# Designing a minibinder against archaeal Alba

The target is Alba, a DNA/RNA-binding protein from Archaea. The site is a largely hydrophobic surface formed by two helices, a strand and nearby loops.

Target sequence: MGALPRETVIVGIKPVMNYVVACMTLFNSGTEQVKMRARGRNISKAVEVVEMLRRVFLADLVIADIKIGTEHHIKPEGKEASVSVIELFLRNP

Starting binder, 85 residues: MSEEEKRRRAREEYRKNYREFMREYRELLRELAERGNIRKFFDFLFRDDGDDDDDDDDDEFDSIFRRILRPFEKFYEKYEKLFNS

Here is the predicted structure of the unmutated complex.
């Protein structure tokens, strides 16, 4: 069973178009707001996804909110690290 | 033909192609919904390629996903070509 909320898209290693499809499908299923979350190097990919959606697929897309921050974690070798995080809150009116 | 008229025609073609694209996409979504597996499809969409889970359900969703993804790729590629001159 998937534990993630239906309204959240986490941007990872997959191609940009995978996330475009995910967002489109959520909006077409009746979701009013999609939260897109990305970490580190995937932050720029999340921006690319939003721009592809806005420019080509969803002309009325609105970025309702942007939250940025830092997460702290322990790497497998025991070292502490931090990573930048973004959350983009998207609406398709 | 002027540059303005070329852009107008490209925009009109974009709108026409968008309608066809959306029809195609919605047909594929309907097929996915008929299988009752839309939640599993979202779980597949967010899976890392580097996670090596076993392949049974993944192979089926890969096939369905590629059928959905192809119209998106074709439409994006066509749109860029229409505005790239």
């Amino acid at each position: 069973m998937g534990a993630l909320p239906r309204e959240t898209v986490i941007v990872g290693i997959k191609p940009v178009m995978n996330y475009v499809v995910a967002c489109m499908t959520l909006f077409n299923s009746g979701t009013e707001q999609v939260k897109m979350r990305a970490r580190g190097r995937n932050i720029s990919k999340a921006v690319e996804v939003v721009e592809m959606l806005r420019r080509v697929f969803l002309a009325d897309l609105v970025i309702a909110d942007i939250k940025i921050g830092t997460e702290h974690h322990i790497k497998p070798e025991g070292k502490e690290a931090s990573v930048s995080v973004i959350e983009l809150f998207l609406r398709n009116p | 033909m002027s540059e303005e008229e070329k852009r107008r025609r490209a925009r009109e073609e974009y709108r026409k192609n968008y309608r066809e694209f959306m029809r195609e996409y919605r047909e594929l979504l309907r097929e996915l919904a008929e299988r009752g597996n839309i939640r599993k499809f979202f779980d597949f969409l967010f899976r890392d390629d580097g996670d090596d889970d076993d392949d049974d359900d993944d192979d089926e969703f890969d096939s369905i996903f590629r059928r959905i993804l192809r119209p998106f790729e074709k439409f994006y590629e066509k749109y860029e070509k229409l505005f790239n001159s």

On the target, one helix contributes M17 through N28 and the other R55, V56 and F57, with V9 on the strand and R6, I13 and K14 in loops. The binder meets this surface with three helices and an acidic loop.

Every complex here is a computed model, and every binding outcome is a prediction drawn from those models. Each round makes one or more swaps in the binder and compares the result with the reference, the best design up to that point.

## Round 1: Y14M, F21W, Y79W

Swapping Y14M and F21W in helix 1 and Y79W in helix 3 ranks worse than the starting design. Binder M14 lies along target R55 through A59 but cannot make the tyrosine's hydrogen bond to the V56 backbone. W21 reaches target V21 and M24 as well as F57, and W79 spreads over E48, E51, M52 and R55. The pose shifts, and binder Y18 loses its hold on target F57. The added packing may not repay the lost backbone hydrogen bonds, though no swap can be blamed individually.

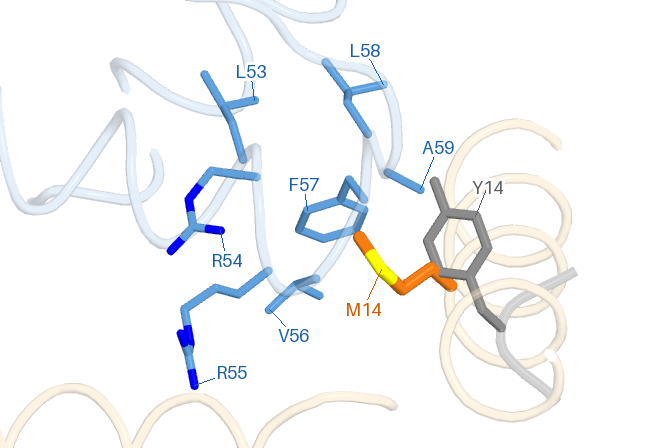
Y14M beside target L53 through A59, with the old binder laid onto the new pose, the old side chain gray, the new one orange and target residues blue. Here and below, any dashes link polar atoms that lie close in one sampled model; some don't hold up in repeat predictions, and the text doesn't count them.

## Round 2: Y79D

Y79D alone underperforms in silico. The helix 3 tyrosine only grazes target V56, whereas aspartate forms a salt bridge with R55. However, the binder moves, and its Y14 and Y18 lose their hydrogen bonds to the backbone of target V56 and F57. An exposed ion pair seems a poor exchange for that arrangement.

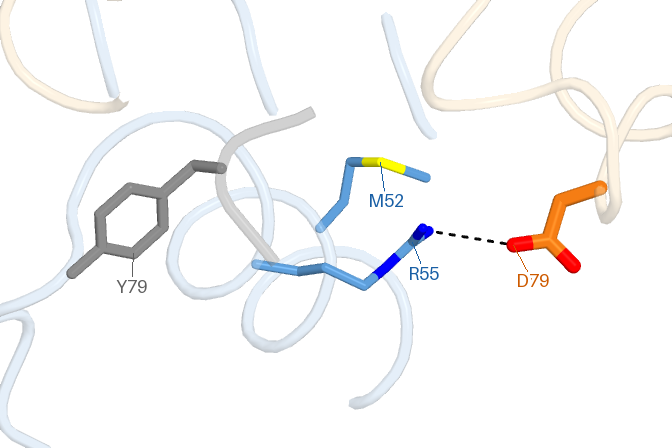
Y79D with target M52 and R55, the old binder overlaid on the new pose.

## Round 3: F46W

With F46W in helix 2, the ranking is essentially unchanged. Tryptophan keeps the phenylalanine's contacts with target V9 and A22 and adds T8. There appears to be room for a larger ring, but no reward for it.

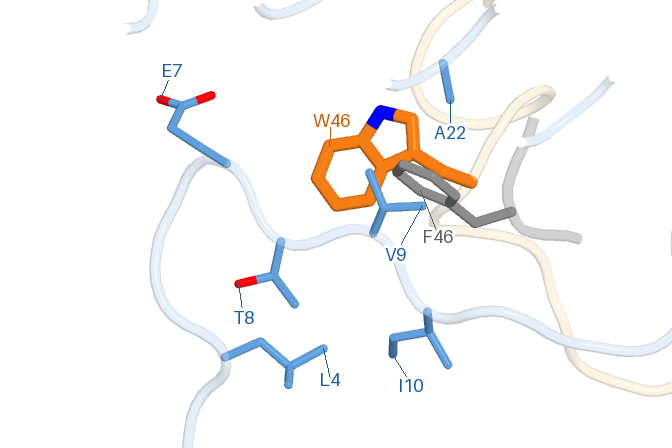
F46W among target L4, E7 through I10, and A22.

## Round 4: Y25A, F41S, Y76L

The combination of Y25A, F41S and Y76L, one in each helix, ranks far worse. In the reference, binder Y25 packs against target M24 and N28 and hydrogen-bonds to M24 and T25. F41 rests on target T25, and Y76 covers M17, M52, V56 and F57. The variant has no reliable modeled pose, so its contacts cannot be read. Removing these rings together plausibly strips too much hydrophobic surface from the interface or the binder's core.

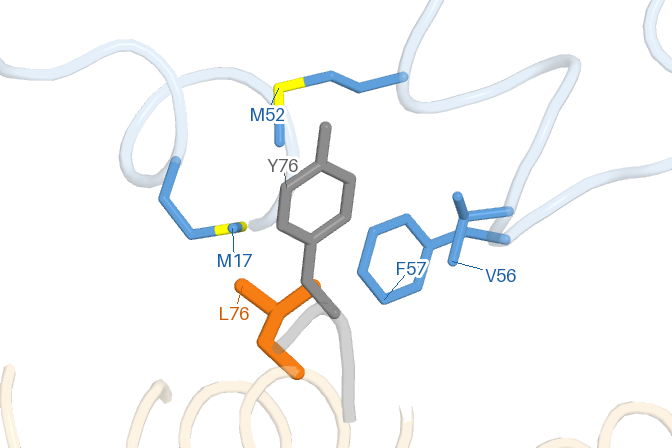
Y76L near target M17, M52, V56 and F57, with the variant placed on the earlier design's pose.

## Round 5: F46L

F46L outperforms the reference in silico. Leucine stays on target A22 and trades V9 for Y19. Its helix 2 neighbors also gain contacts: F41 with target V21, F42 with A22 and L45 with N18. A smaller, branched hydrophobe may let this helix settle more snugly against the target. This variant becomes the reference.

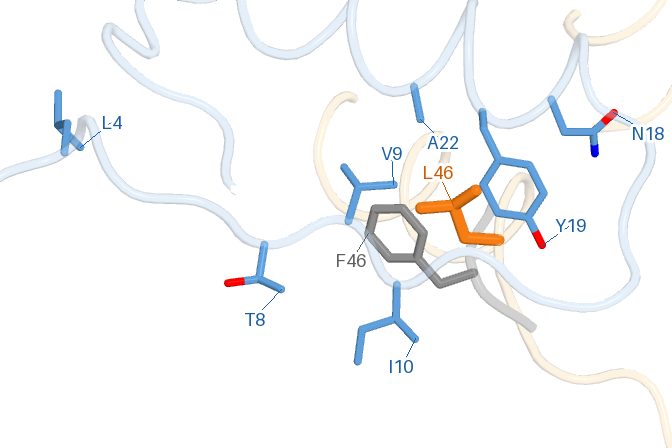
F46L with target L4, T8 through I10, N18, Y19 and A22.

## Round 6: D48G

The loop swap D48G ranks level with the reference. Neither aspartate nor glycine holds a lasting contact with the target. Binder F41 and L45 lose their new contacts with target V21 and N18, which suggests that these are not essential. The swap is not kept.

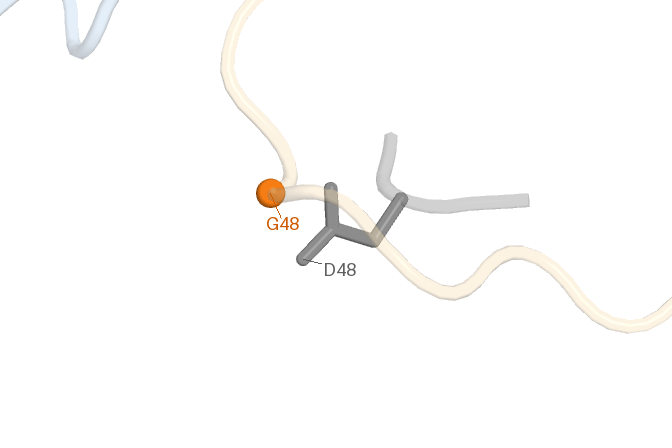
D48G, with no target residue near enough to draw.

## Round 7: L46R

Putting arginine in helix 2, L46R, ranks worse. The side chain leaves target Y19 and A22 to lie against R6 and hydrogen-bond to the backbone of P5 and T8. Binder R39 also comes close to target R6, pairing like charges. Phenylalanine, tryptophan and leucine all cover A22, so vacating that nonpolar patch is a likely cost.

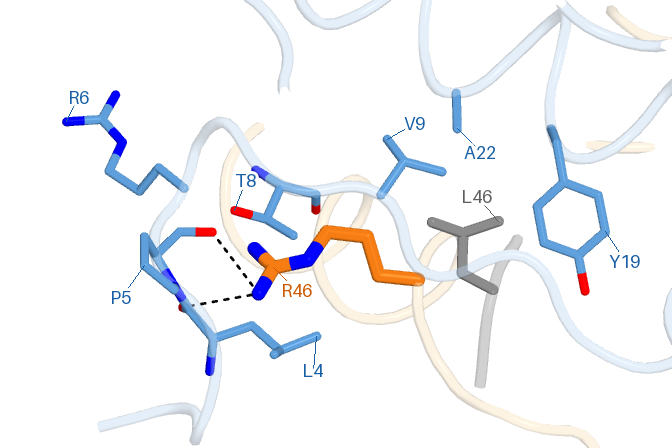
L46R with target L4 through R6, T8, V9, Y19 and A22.

## Round 8: Y76A

Y76A in helix 3 makes no real difference to the ranking. Tyrosine packs against target M17, M52, V56 and F57, while alanine is left with only faint contact. Other packing rearranges, with binder F21 reaching target M24 and F65 reaching V21. Despite its broad footprint, this ring appears dispensable. The reference keeps Y76.

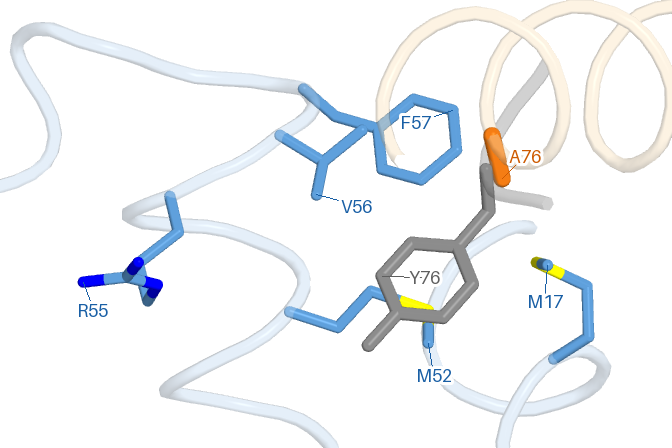
Y76A facing target M17, M52 and R55 through F57.

## Round 9: F75R

One position earlier, F75R underperforms by a wide margin in silico. Phenylalanine sits on target V56 and F57, but arginine finds no stable partner. The pose shifts, breaking the hydrogen bonds from binder Y14 and Y18 to the target backbone. A charged side chain is poorly suited to this greasy patch, and the ring probably helps keep helix 1 in register too.

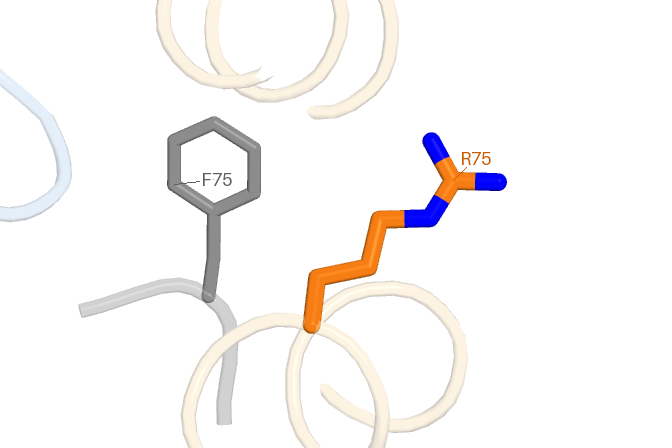
F75R with the old binder superposed on the new pose and no target residue close enough to show.

## Round 10: Y25F, I38T, Y76V

Together, Y25F in helix 1, I38T in helix 2 and Y76V in helix 3 rank better. Binder F25 gives up the tyrosine's hydrogen bonds and its contact with target N28 but stays on M24. Position 38 has no persistent target contact either way, and V76 retains only target F57.

Meanwhile, binder F21 gains target M24, and Y79 now packs against target R55 and V56. A smaller residue at 76 may let Y79 move in, but the gain cannot be assigned to any one swap. All three carry forward into the new reference.

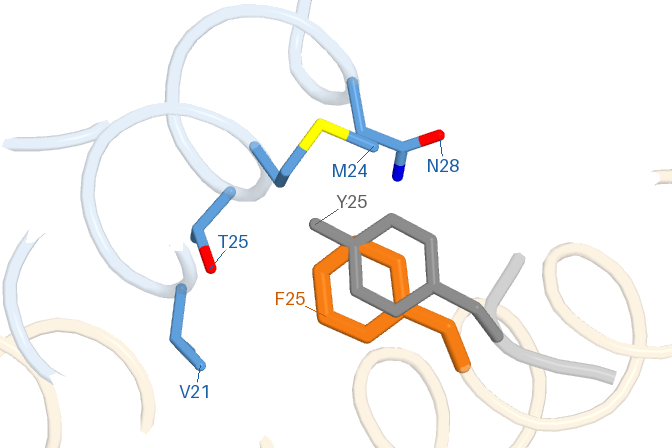
Y25F beside target V21, M24, T25 and N28.

## Round 11: L69P

L69P ranks far below the new reference. Leucine packs against target M17, and proline loses that contact. Farther along helix 3, binder Y79 slips off target R55, although N84 gains a hydrogen bond to it. Proline lacks the backbone NH that a helix needs, so distortion of helix 3 is a plausible cause.

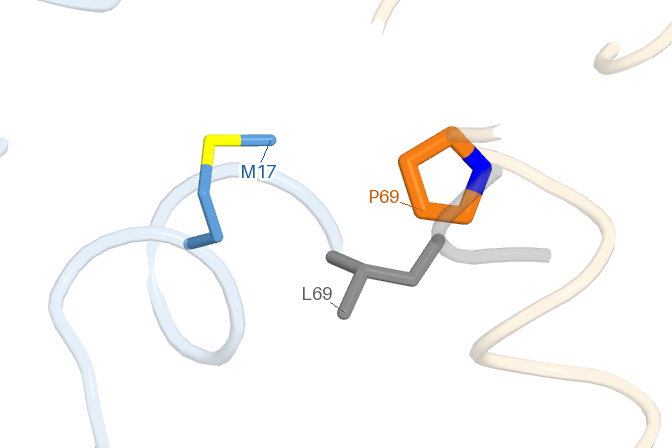
L69P next to target M17.

## Round 12: Y79D

Repeated on the current reference, Y79D ranks far worse. The tyrosine now packs against target R55 and V56 and hydrogen-bonds to the R55 backbone. Aspartate replaces all this with a salt bridge to R55. Binder F72 also loses target V20, and R26 loses its hydrogen bond to N28. The penalty is steeper than in round 2, probably because the tyrosine now does more.

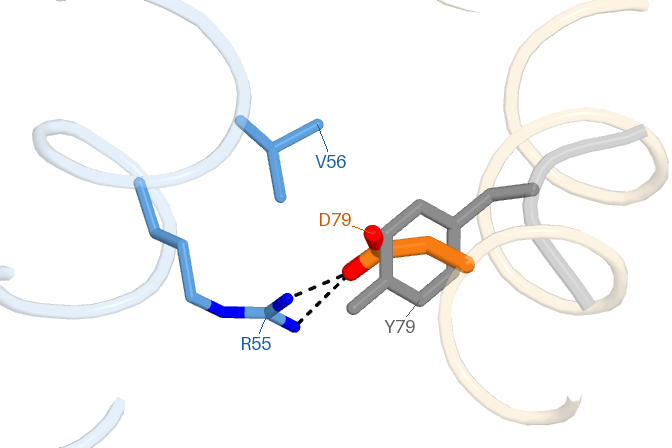
Y79D with target R55 and V56, the old binder laid over the new pose.

## Round 13: Y18T, D48G, F83Q

A large drop in rank follows Y18T in helix 1, D48G in the loop and F83Q in helix 3. Binder Y18 packs against target F57 and hydrogen-bonds to its backbone, whereas the short threonine merely brushes V56. G48 grazes target K14, and position 83 stays out of steady contact. The pose moves, and binder Y14 loses its bond to target V56. Since D48G was neutral earlier, Y18T is the leading suspect, though it is not tested alone.

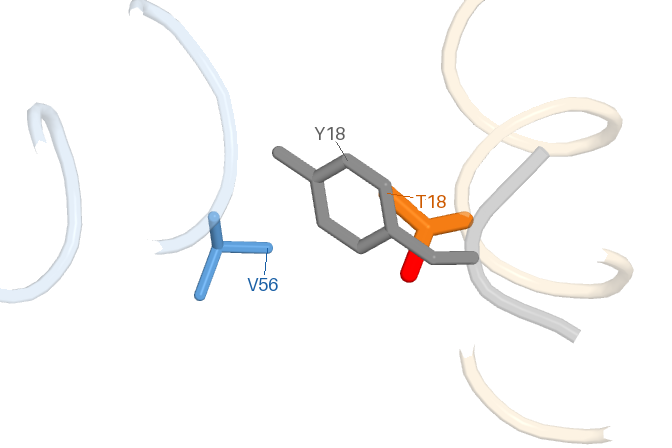
Y18T near target V56, with the old binder aligned to the new pose.

## Round 14: R47E

Reversing a loop charge with R47E leaves the ranking about where it was. Arginine hardly meets target K14, while glutamate hydrogen-bonds to it through its own backbone. That bond makes no use of the new negative charge, which may explain the lack of benefit. The reference retains R47.

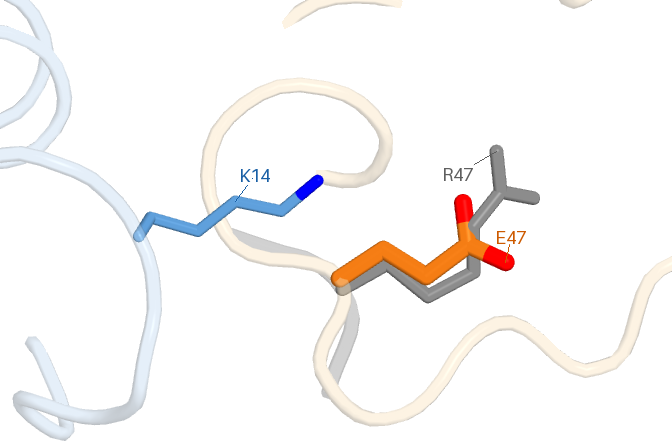
R47E alongside target K14.

## Round 15: R26L

In silico, the helix 1 swap R26L underperforms heavily. Binder R26 hydrogen-bonds to target N28, but leucine has no polar group to offer and scarcely reaches it. Binder Y79 also loses its packing on target R55. This polar edge seems to favor a long hydrogen-bond donor, although the contacts do not fully explain so large a drop.

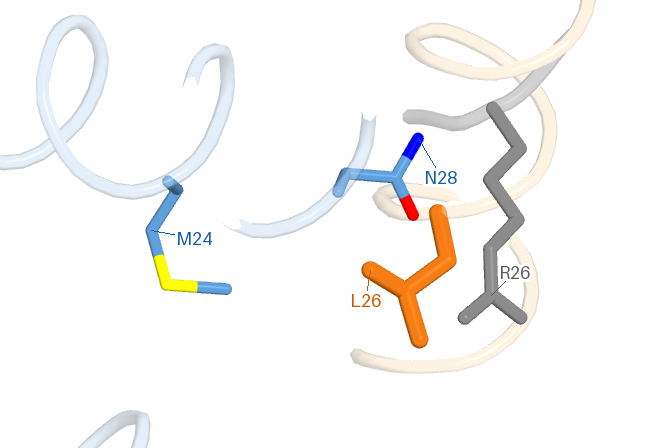
R26L near target M24 and N28.

## Round 16: L69Q

L69Q ranks on a par with the reference and is not adopted. Glutamine keeps only a glancing contact with target M17, and binder R39 gains a salt bridge with target E7. Because glutamine suits a helix, this result suggests that the proline in round 11 hurt through backbone geometry more than through lost packing.

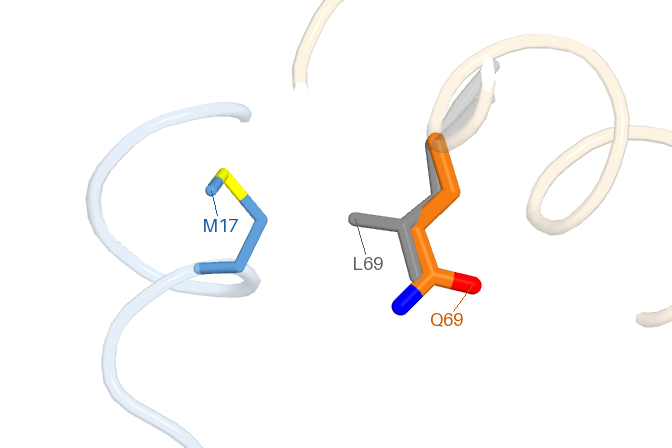
L69Q opposite target M17.

## Round 17: D62W, V76A, Y79D

Three helix 3 swaps, D62W, V76A and Y79D, rank much worse. Position 62 makes no sustained target contact before or after. Binder A76 lets go of target F57, and D79 leaves R55 and V56 without even forming a salt bridge. The pose shifts, costing binder Y14 and R26 their hydrogen bonds. Y79D alone gives a similarly large drop, so the effect of the other swaps is unclear.

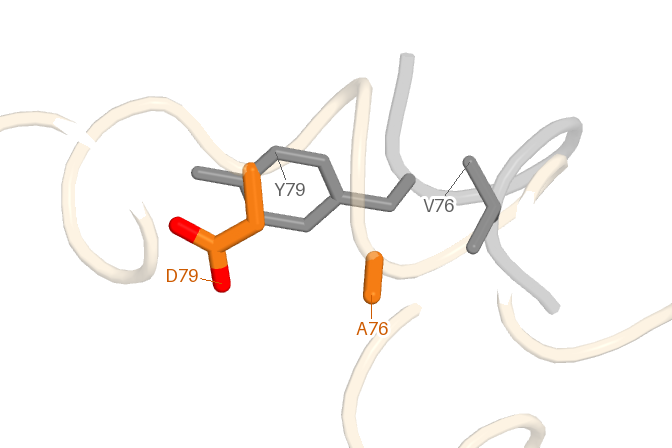
Y79D and V76A, with the old binder overlaid on the new pose and no target residue within drawing range.

## Round 18: L29Q, Y79D, F83Q

Combining L29Q in helix 1 with Y79D and F83Q in helix 3 underperforms in silico. Binder Q29 preserves the leucine's packing on target T25 and N28 and adds a hydrogen bond to T25. D79 abandons target R55 and V56 and only skims M52, while Q83 comes lightly against E48. The binder shifts, and its F72 loses target M17. The drop is milder than for Y79D alone, so the glutamines may partly compensate, but neither is isolated.

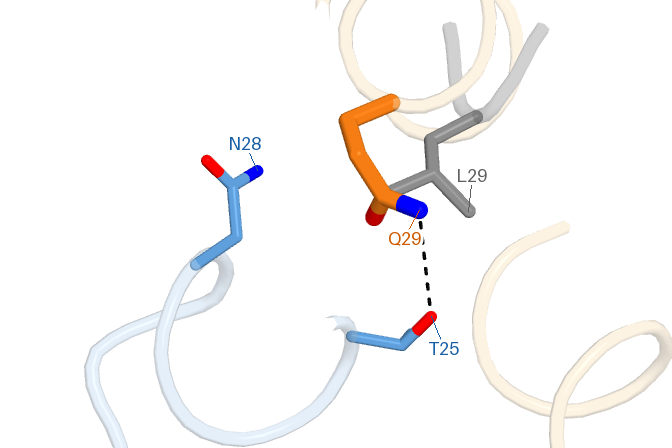
L29Q with target T25 and N28.

## The resulting design

The best design overall is the round 10 reference, carrying Y25F, I38T, F46L and Y76V. It ranks far better than the start, and its interface is predicted with confidence.

Final binder: MSEEEKRRRAREEYRKNYREFMREFRELLRELAERGNTRKFFDFLLRDDGDDDDDDDDDEFDSIFRRILRPFEKFVEKYEKLFNS

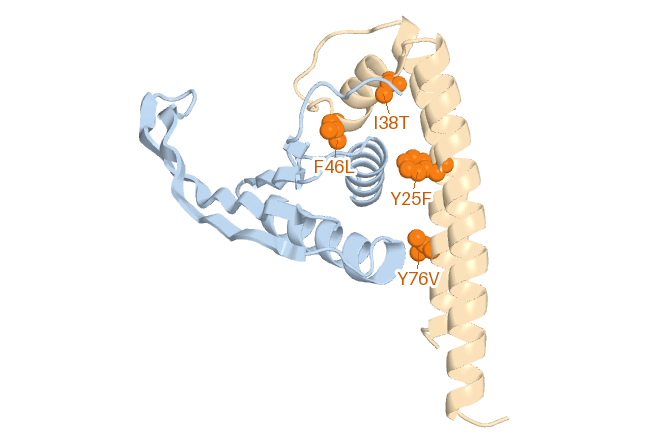
The whole final complex, with the target pale blue, the binder pale orange and the side chains that differ from the start as orange spheres.

## What this target wants

The predictions favor an aromatic cluster around target R55, V56 and F57. Binder F75 covers V56 and F57, while F21 and F72 link F57 to M24. Tyrosines at binder positions 14, 18 and 79 hydrogen-bond to the target backbone here. Single swaps support F75 and Y79, the case for Y14, Y18 and F21 rests on combined swaps, and F72 is untested.

Over target Y19 and A22, binder position 46 does best with leucine, tolerates aromatics and fares worse with arginine. At target N28, the models favor a hydrogen-bond donor such as binder R26. Binder position 25 can cover target M24 without a hydroxyl, position 76 can be small, and position 69 accepts glutamine. Loop positions 47 and 48 are indifferent to the swaps tried.

The predictions argue against charges at binder positions 46, 75 and 79, proline within helix 3, and removing several interface rings at once. Every variant whose pose shifts ranks worse, so they also favor swaps that preserve the existing pose over those that add contacts by moving it.